# Minibinder edits against Cryptococcus amylolentus eIF5A

Covering a charged protein surface means taking water away from groups that hold it tightly, and the new contacts have to repay that cost. This site, on eukaryotic translation initiation factor 5A (eIF5A) from Cryptococcus amylolentus, is crowded with carboxylates, with a few basic and aliphatic side chains among them. All structures and binding changes described here are computed, and none has been confirmed by measurement.

Target sequence: MDEIQEQDFESAQSTADGTLLMQCSALQQGDYVAIQGRPCKIIEVSTSQPDENGETEVHLVAIDIFTGKTLEATSLSNETMESPIVTRQDYQILDTDSDDGYLILRDSKGGDRQDIRIPAGDLGQQIIEKEGKDLIVTVLGAMGEEQVMSYREGKV

Starting binder, 90 residues: NEELEIKSDNYSFEVKNGLVDVRFKKKKEMKKYMRFLIKKIAKNLGLDEKELKELLEKYSEKEFIKEIKKKVREIRKERKVYLRFVFDEN

Predicted starting complex, target first:
Amino acid sequence: MDEIQEQDFESAQSTADGTLLMQCSALQQGDYVAIQGRPCKIIEVSTSQPDENGETEVHLVAIDIFTGKTLEATSLSNETMESPIVTRQDYQILDTDSDDGYLILRDSKGGDRQDIRIPAGDLGQQIIEKEGKDLIVTVLGAMGEEQVMSYREGKV
Amino acid sequence: NEELEIKSDNYSFEVKNGLVDVRFKKKKEMKKYMRFLIKKIAKNLGLDEKELKELLEKYSEKEFIKEIKKKVREIRKERKVYLRFVFDEN
């Protein structure tokens, strides 16, 4: 277990990947957990009955927040797991660059960014087809990955 | 940081923080109202007014938008400028 920084004076430990270290027993449905290097949202938690040493196994079923794929993990209740810090931020689309596959975005504070890709599939196609409308995208970020997950019409 | 706003019932023009934001109530009327705005748009984008007028008359609305945005993307390599067209109705 590695410390990333000295903030909060040892009350929380975060990693370079933007995760918090948590005991497995503290994880609940709706919490986030890293499984096989993927940021996932827990949909089911199951525990075994205690063994002769009083130890229990915790089985987690979770969904990759970006791909929607179901992943599972099993751990002892007292072992630590990584819980990703998930960010969610809305941006106004200023322009789409379909040749390069990127969006030009502006947040509510006037900060611009050009490093977010047009999402794949139907979502990206809908954004491209709605050129000429005011569109707000929601970008999720976790563990160094950021993706547009939804859009709506409107202004930030 | 120069900010400019022009509003009417059928179109608006705003410049803020490098964004030239041009809005039209109806897309079919874009060319009609662009003729009133083309000089100011060219100035704020740093593009040649006569060239933009020729593009506006030569191309459809969709192709004009495509062509002017290509020019803006080239300029963006050297300075902060964005161009957005918005239509309330088709």

At the start, binder strand 4 lies along target L94, I104 and the stretch from G132 to D134. Binder helix 3 faces target D95 and E131, and binder loop residue N17 meets target R106. Edits always name binder residues. Each trial is built on, and compared with, the working design, meaning the best design so far.

Trial 1. On this prediction, V86I would make binding stronger. V86, in strand 4, only grazes target G132 and D134, whereas isoleucine rests against both and reaches K133. The extra methylene probably fills space while preserving the β-branching that suits a strand. The gain comes even though binder R73 loses its salt bridge to target D95 and its hydrogen bond to the target T96 backbone. V86I enters the working design.

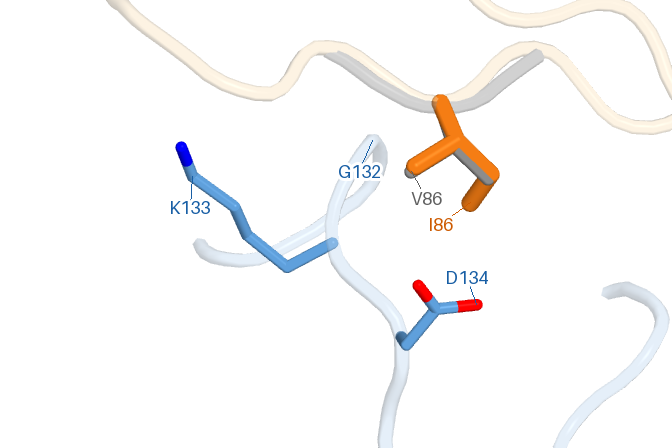
V86I beside target G132, K133 and D134, with the old side chain gray, the new one orange and target residues blue. These views use one predicted model apiece and draw its polar contacts as dashes; the text follows the consensus of the predictions, so the two can differ.

Trial 2. The K69R/F85M variant probably binds the target much worse. In the working design, K69 of helix 3 forms salt bridges with target D95 and E131, and F85 of strand 4 just brushes target G132. The variant cannot be placed reliably on the target, so its contacts are unknown. Arginine keeps the charge, while methionine gives up a rigid ring, but this trial cannot separate their effects. Neither edit is kept.

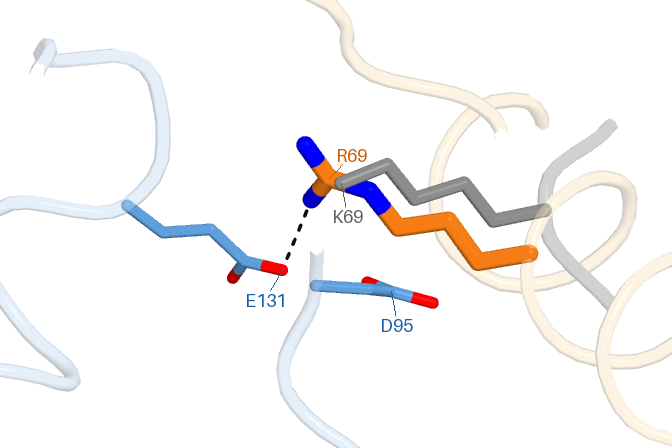
K69R with target D95 and E131.

Trial 3. What S8E/R73K/N90D produces in the model is tighter binding. R73, in helix 3, has only marginal contact with target D97 and D99. Lysine lies against D97 and forms salt bridges with D97 and D100, a natural match for this acidic patch. Loop position 8 makes no lasting target contact before or after, and loop position 90 loses a faint one with target K133. The lysine is the most visible change, but the gain belongs to the set, and all three edits are carried forward.

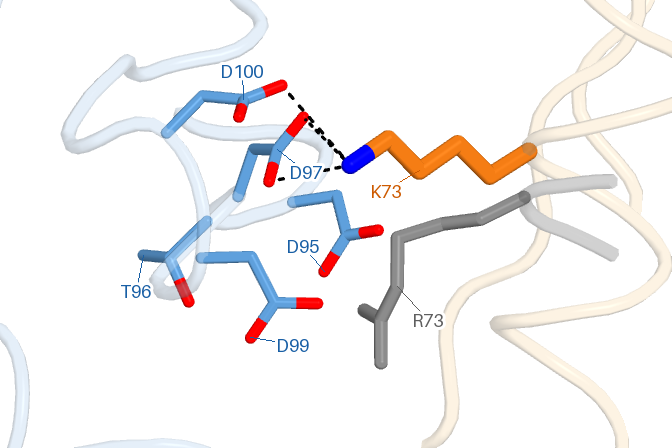
R73K with target D95, T96, D97, D99 and D100.

Trial 4. K73Q/R76K/F85M likely disfavors complex formation, and strongly. Glutamine removes the charge that pairs with target D97 and D100, lysine replaces the helix 3 arginine lying against target I104, and the F85 ring is lost again. No dependable pose emerges. F85M is shared with trial 2, which makes it a suspect, though the lost charge could also matter. The working design stays.

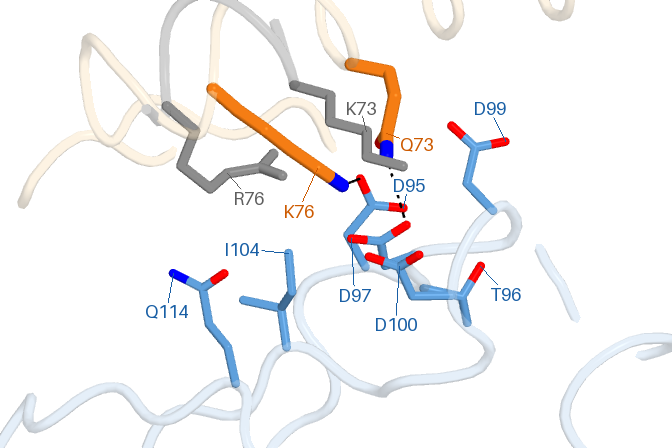
K73Q/R76K with target D95, T96, D97, D99, D100, I104 and Q114.

Trial 5. Predicted affinity for the R23K/R76N/F85K variant goes down sharply. R23, in strand 3, normally forms a salt bridge with target D134, close to the like charge of target K155. Lysine keeps that charge, but the short asparagine at 76 may fail to reach target I104, and F85K puts a charge in place of a hydrophobic ring. The model finds no trustworthy arrangement in which to check these ideas, and the edits are dropped.

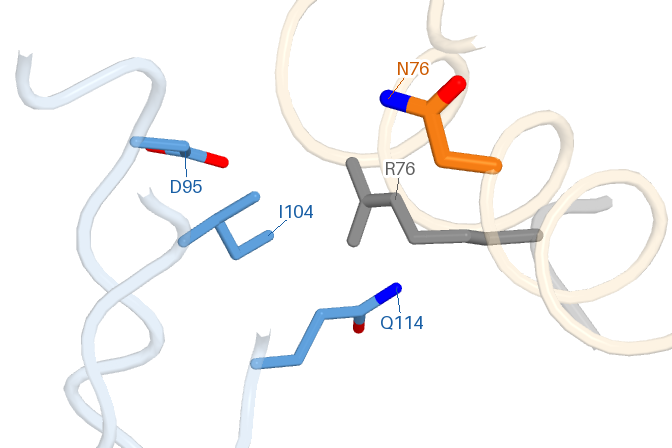
R76N, laid onto the earlier design's pose, with target D95, I104 and Q114.

Trial 6. On this prediction, K69R alone would make binding about the same. Arginine keeps the salt bridges to target D95 and E131, though it loses lysine's close packing against D95. Either cation seems to serve here, which points to F85M, or the combination, as the cause of the loss in trial 2. The working design retains K69.

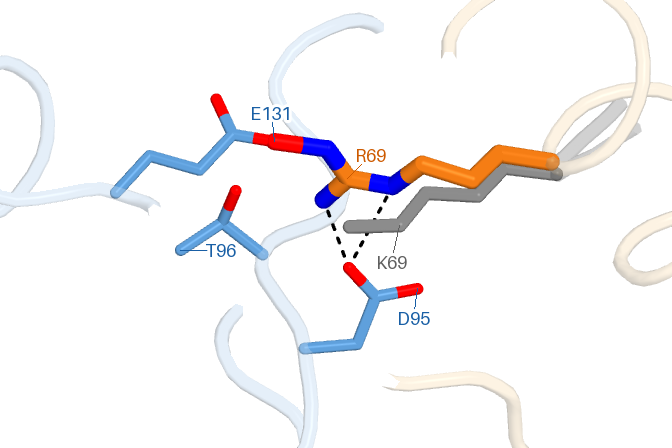
K69R with target D95, T96 and E131.

Trial 7. The K40E/K73R variant probably binds the target worse. Arginine at 73 reproduces the lysine's packing on target D97 and its salt bridges to D97 and D100. Position 40, in helix 1, has no stable target contact with either side chain. The contacts therefore do not explain the loss, although K40E does make the binder less positive opposite an acidic site. Both edits are discarded.

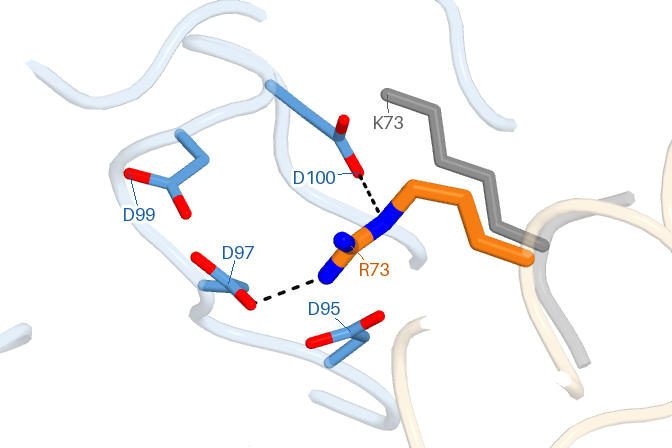
K73R with target D95, D97, D99 and D100.

Trial 8. What K73R produces on its own is essentially unaltered binding in the model. This time arginine pairs with target D97 and D99, where lysine uses D97 and D100. The patch apparently offers a cation a choice of partners. This makes K40E the likelier liability in trial 7, and warns against crediting R73K alone for trial 3. K73 remains.

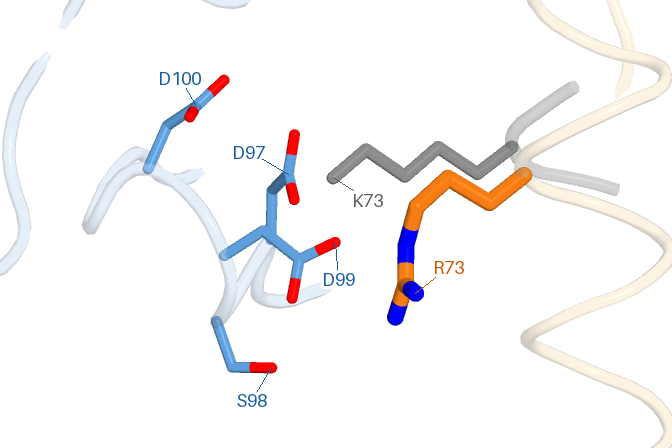
K73R with target D97, S98, D99 and D100.

Trial 9. E78K/D88W likely favors complex formation. Position 78, in helix 3, makes no persistent target contact in either form. Loop residue D88 has a backbone hydrogen bond with target K133, whereas tryptophan only skims that residue. No new contact accounts for the gain. Both edits remove a negative charge and one adds a positive charge, so longer-range attraction to the acidic site is a possible reason. Both join the working design.

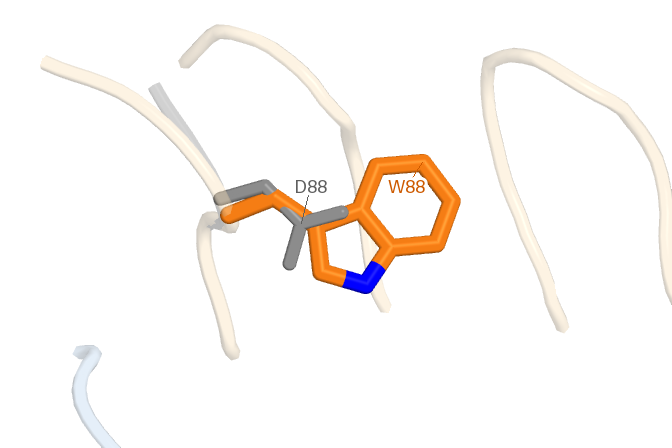
D88W, with no target residue close enough to be drawn.

Trial 10. Predicted affinity for the S60D/F85I/I86V variant goes down. Valine at 86 gives up the snug fit against target G132, K133 and D134, reversing trial 1. Isoleucine at 85 touches target G132 as lightly as phenylalanine does, and loop position 60 gains a negative charge without engaging the target. Backbone hydrogen bonds from binder K16 to target R106 and from binder F87 to target K133 also disappear. Any of the edits could contribute, and none is kept.

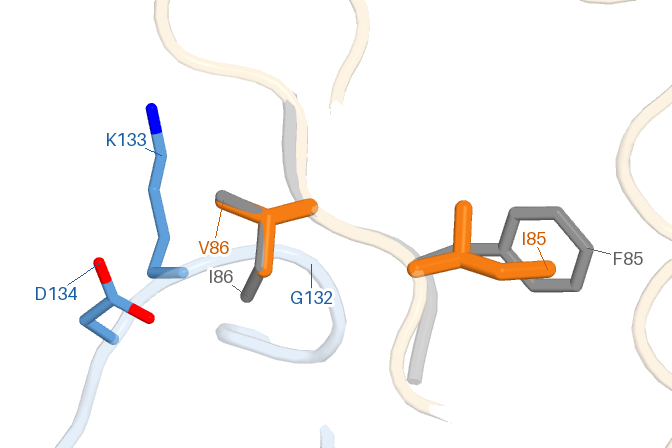
I86V/F85I with target G132, K133 and D134.

Trial 11. On this prediction, D21E/R84K/I86V would make binding stronger. In strand 4, K84 keeps the arginine's hydrogen bond to the target I93 backbone and its contact with target L94. It adds a salt bridge to target D134, which R84 makes in the starting design but has since lost. V86 packs only against D134, and binder D90 gains a backbone hydrogen bond with target K133. In strand 3, E21 comes close to D134, a nominally repulsive pairing that D21 avoids. The restored salt bridge may outweigh these costs, but no edit is isolated. All three are carried forward, so isoleucine at 86 appears dispensable in this setting.

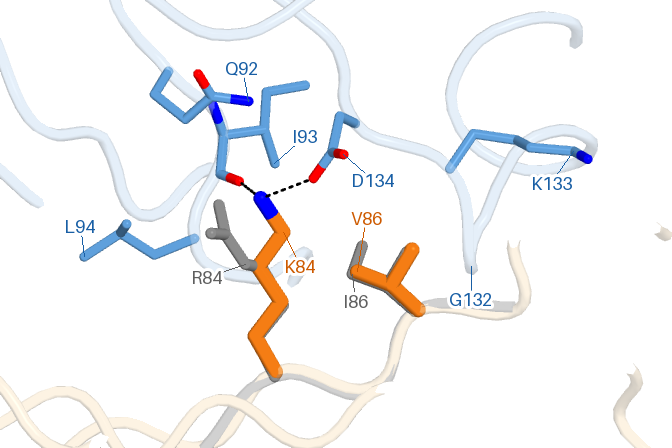
R84K/I86V with target Q92, I93, L94, G132, K133 and D134.

Trial 12. The K84I/F87Q/W88E variant probably binds the target far worse. Isoleucine at 84 still meets target L94, but has no polar tip for the target I93 backbone or D134. Q87 keeps the main-chain hydrogen bond to target G132, which needs no particular side chain. E88 loses tryptophan's light contact with target K133, and the bond from binder D90 to K133 goes too. Losing the amine at 84 is a plausible cause, confounded by the removal of aromatic rings and the added acid. The working design is unchanged.

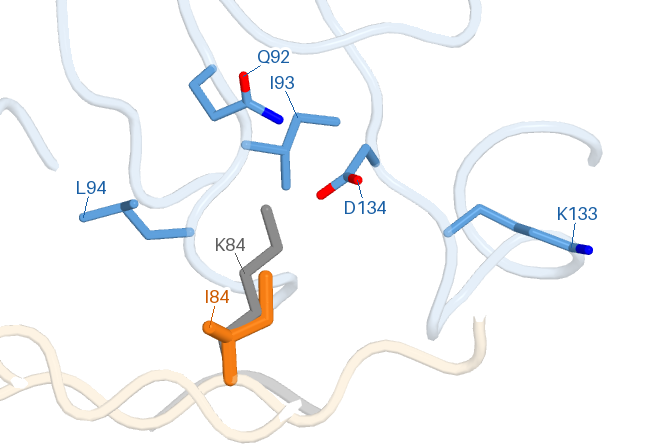
K84I with target Q92, I93, L94, K133 and D134.

Trial 13. What K16F/E21G/K73E produces is much weaker predicted binding. K16, in strand 2, ordinarily has a backbone hydrogen bond with target R106. The variant has no convincing bound pose, so explanations rest on chemistry. Glutamate at 73 would face target D97 and D100 with their own charge, and glycine at 21 could loosen strand 3 even as it relieves the repulsion from target D134. The edits are set aside.

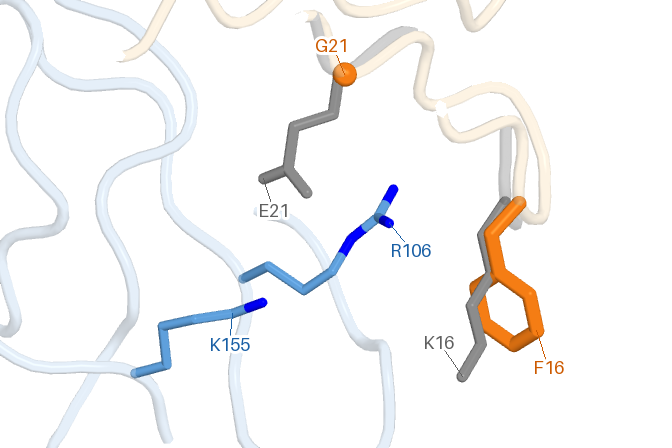
K16F/E21G, laid onto the earlier design's pose, with target R106 and K155.

Trial 14. E61Y/K73R/K84R likely disfavors complex formation. Position 61, in helix 3, stays clear of the target, and R73 pairs with target D97 and D99 as in the neutral trial 8. R84 keeps its contacts with target L94 and D134, but its hydrogen bond moves from the target I93 backbone to that of K133. Binder L19 loses contact with L94, and binder D90 loses its bond to K133. Lysine may fit position 84 better in this context, though E61Y could share the blame. None of the edits is adopted.

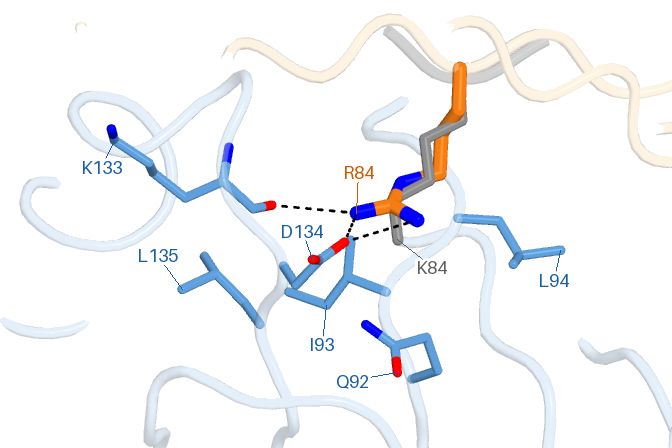
K84R with target Q92, I93, L94, K133, D134 and L135.

Trial 15. Predicted affinity for the R23E/F85H/V86T variant goes down steeply. E23 gains a salt bridge with target K155, but replaces attraction to target D134 with repulsion. H85 settles against target E131, T86 hydrogen-bonds to D134 in place of valine's packing, and binder D90 swaps its backbone bond to target K133 for a salt bridge. The new polar contacts may not repay their desolvation, especially with both E21 and E23 near D134. The edits are not kept.

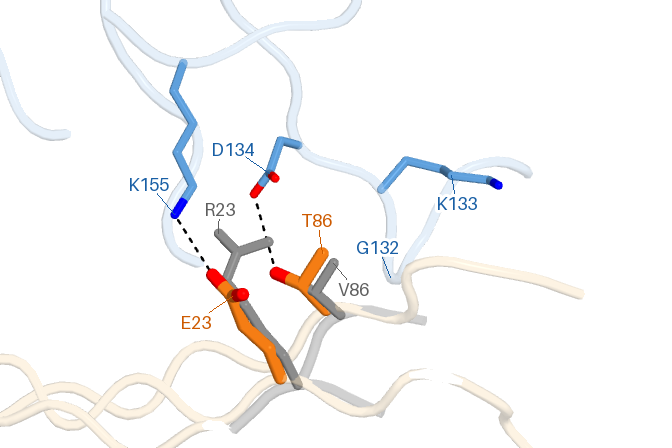
R23E/V86T with target G132, K133, D134 and K155.

The best design overall comes from trial 11 and carries S8E/D21E/R73K/E78K/R84K/D88W/N90D relative to the start. It is predicted to bind far better than the starting design, and its interface is modelled with confidence.

Final sequence: NEELEIKEDNYSFEVKNGLVEVRFKKKKEMKKYMRFLIKKIAKNLGLDEKELKELLEKYSEKEFIKEIKKKVKEIRKKRKVYLKFVFWED

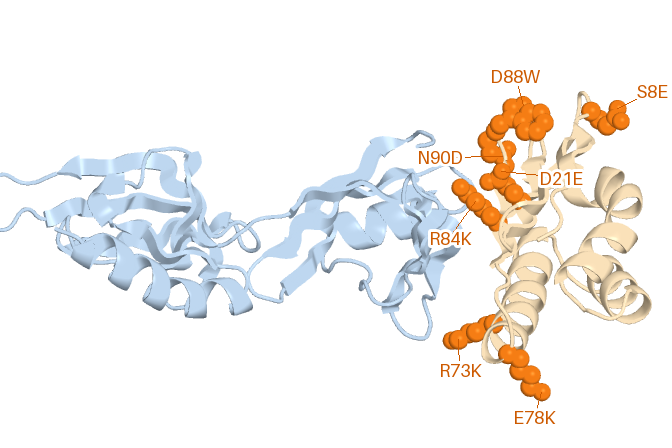
The whole final complex, with the target pale blue, the binder pale orange and side chains that differ from the start as orange spheres.

The predictions favor a binder that meets this target's carboxylates with long cationic side chains. Lysine or arginine serves at binder 69, opposite target D95 and E131, and at 73, opposite target D97 and its acidic neighbors. The favored design also pairs R23 and K84 with target D134, and K80 with target D112. K84 appears especially well suited, since it also lies against target L94 and hydrogen-bonds to the target I93 backbone.

The nonpolar part of the modelled interface places binder L19 and Y82 on target L94, and Y82 and R76 on target I104, with Y82 also hydrogen-bonding to target D112. L19 and Y82 are never varied, so their importance is inferred from contacts alone. Position 86 takes valine or isoleucine, depending on context. Backbone hydrogen bonds link binder K16 and N17 to target R106, binder F87 to target G132, and binder D90 to target K133.

The predictions weigh against removing or reversing the positive charge at binder 23, 73 or 84, and against replacing binder F85, although all of this evidence comes from combined edits. Every variant lacking F85 is predicted to bind worse despite the ring's minimal target contact, so it may support the binder's own fold. Added acids call for caution even away from the interface, but the favored design tolerates some, including E8 and D90.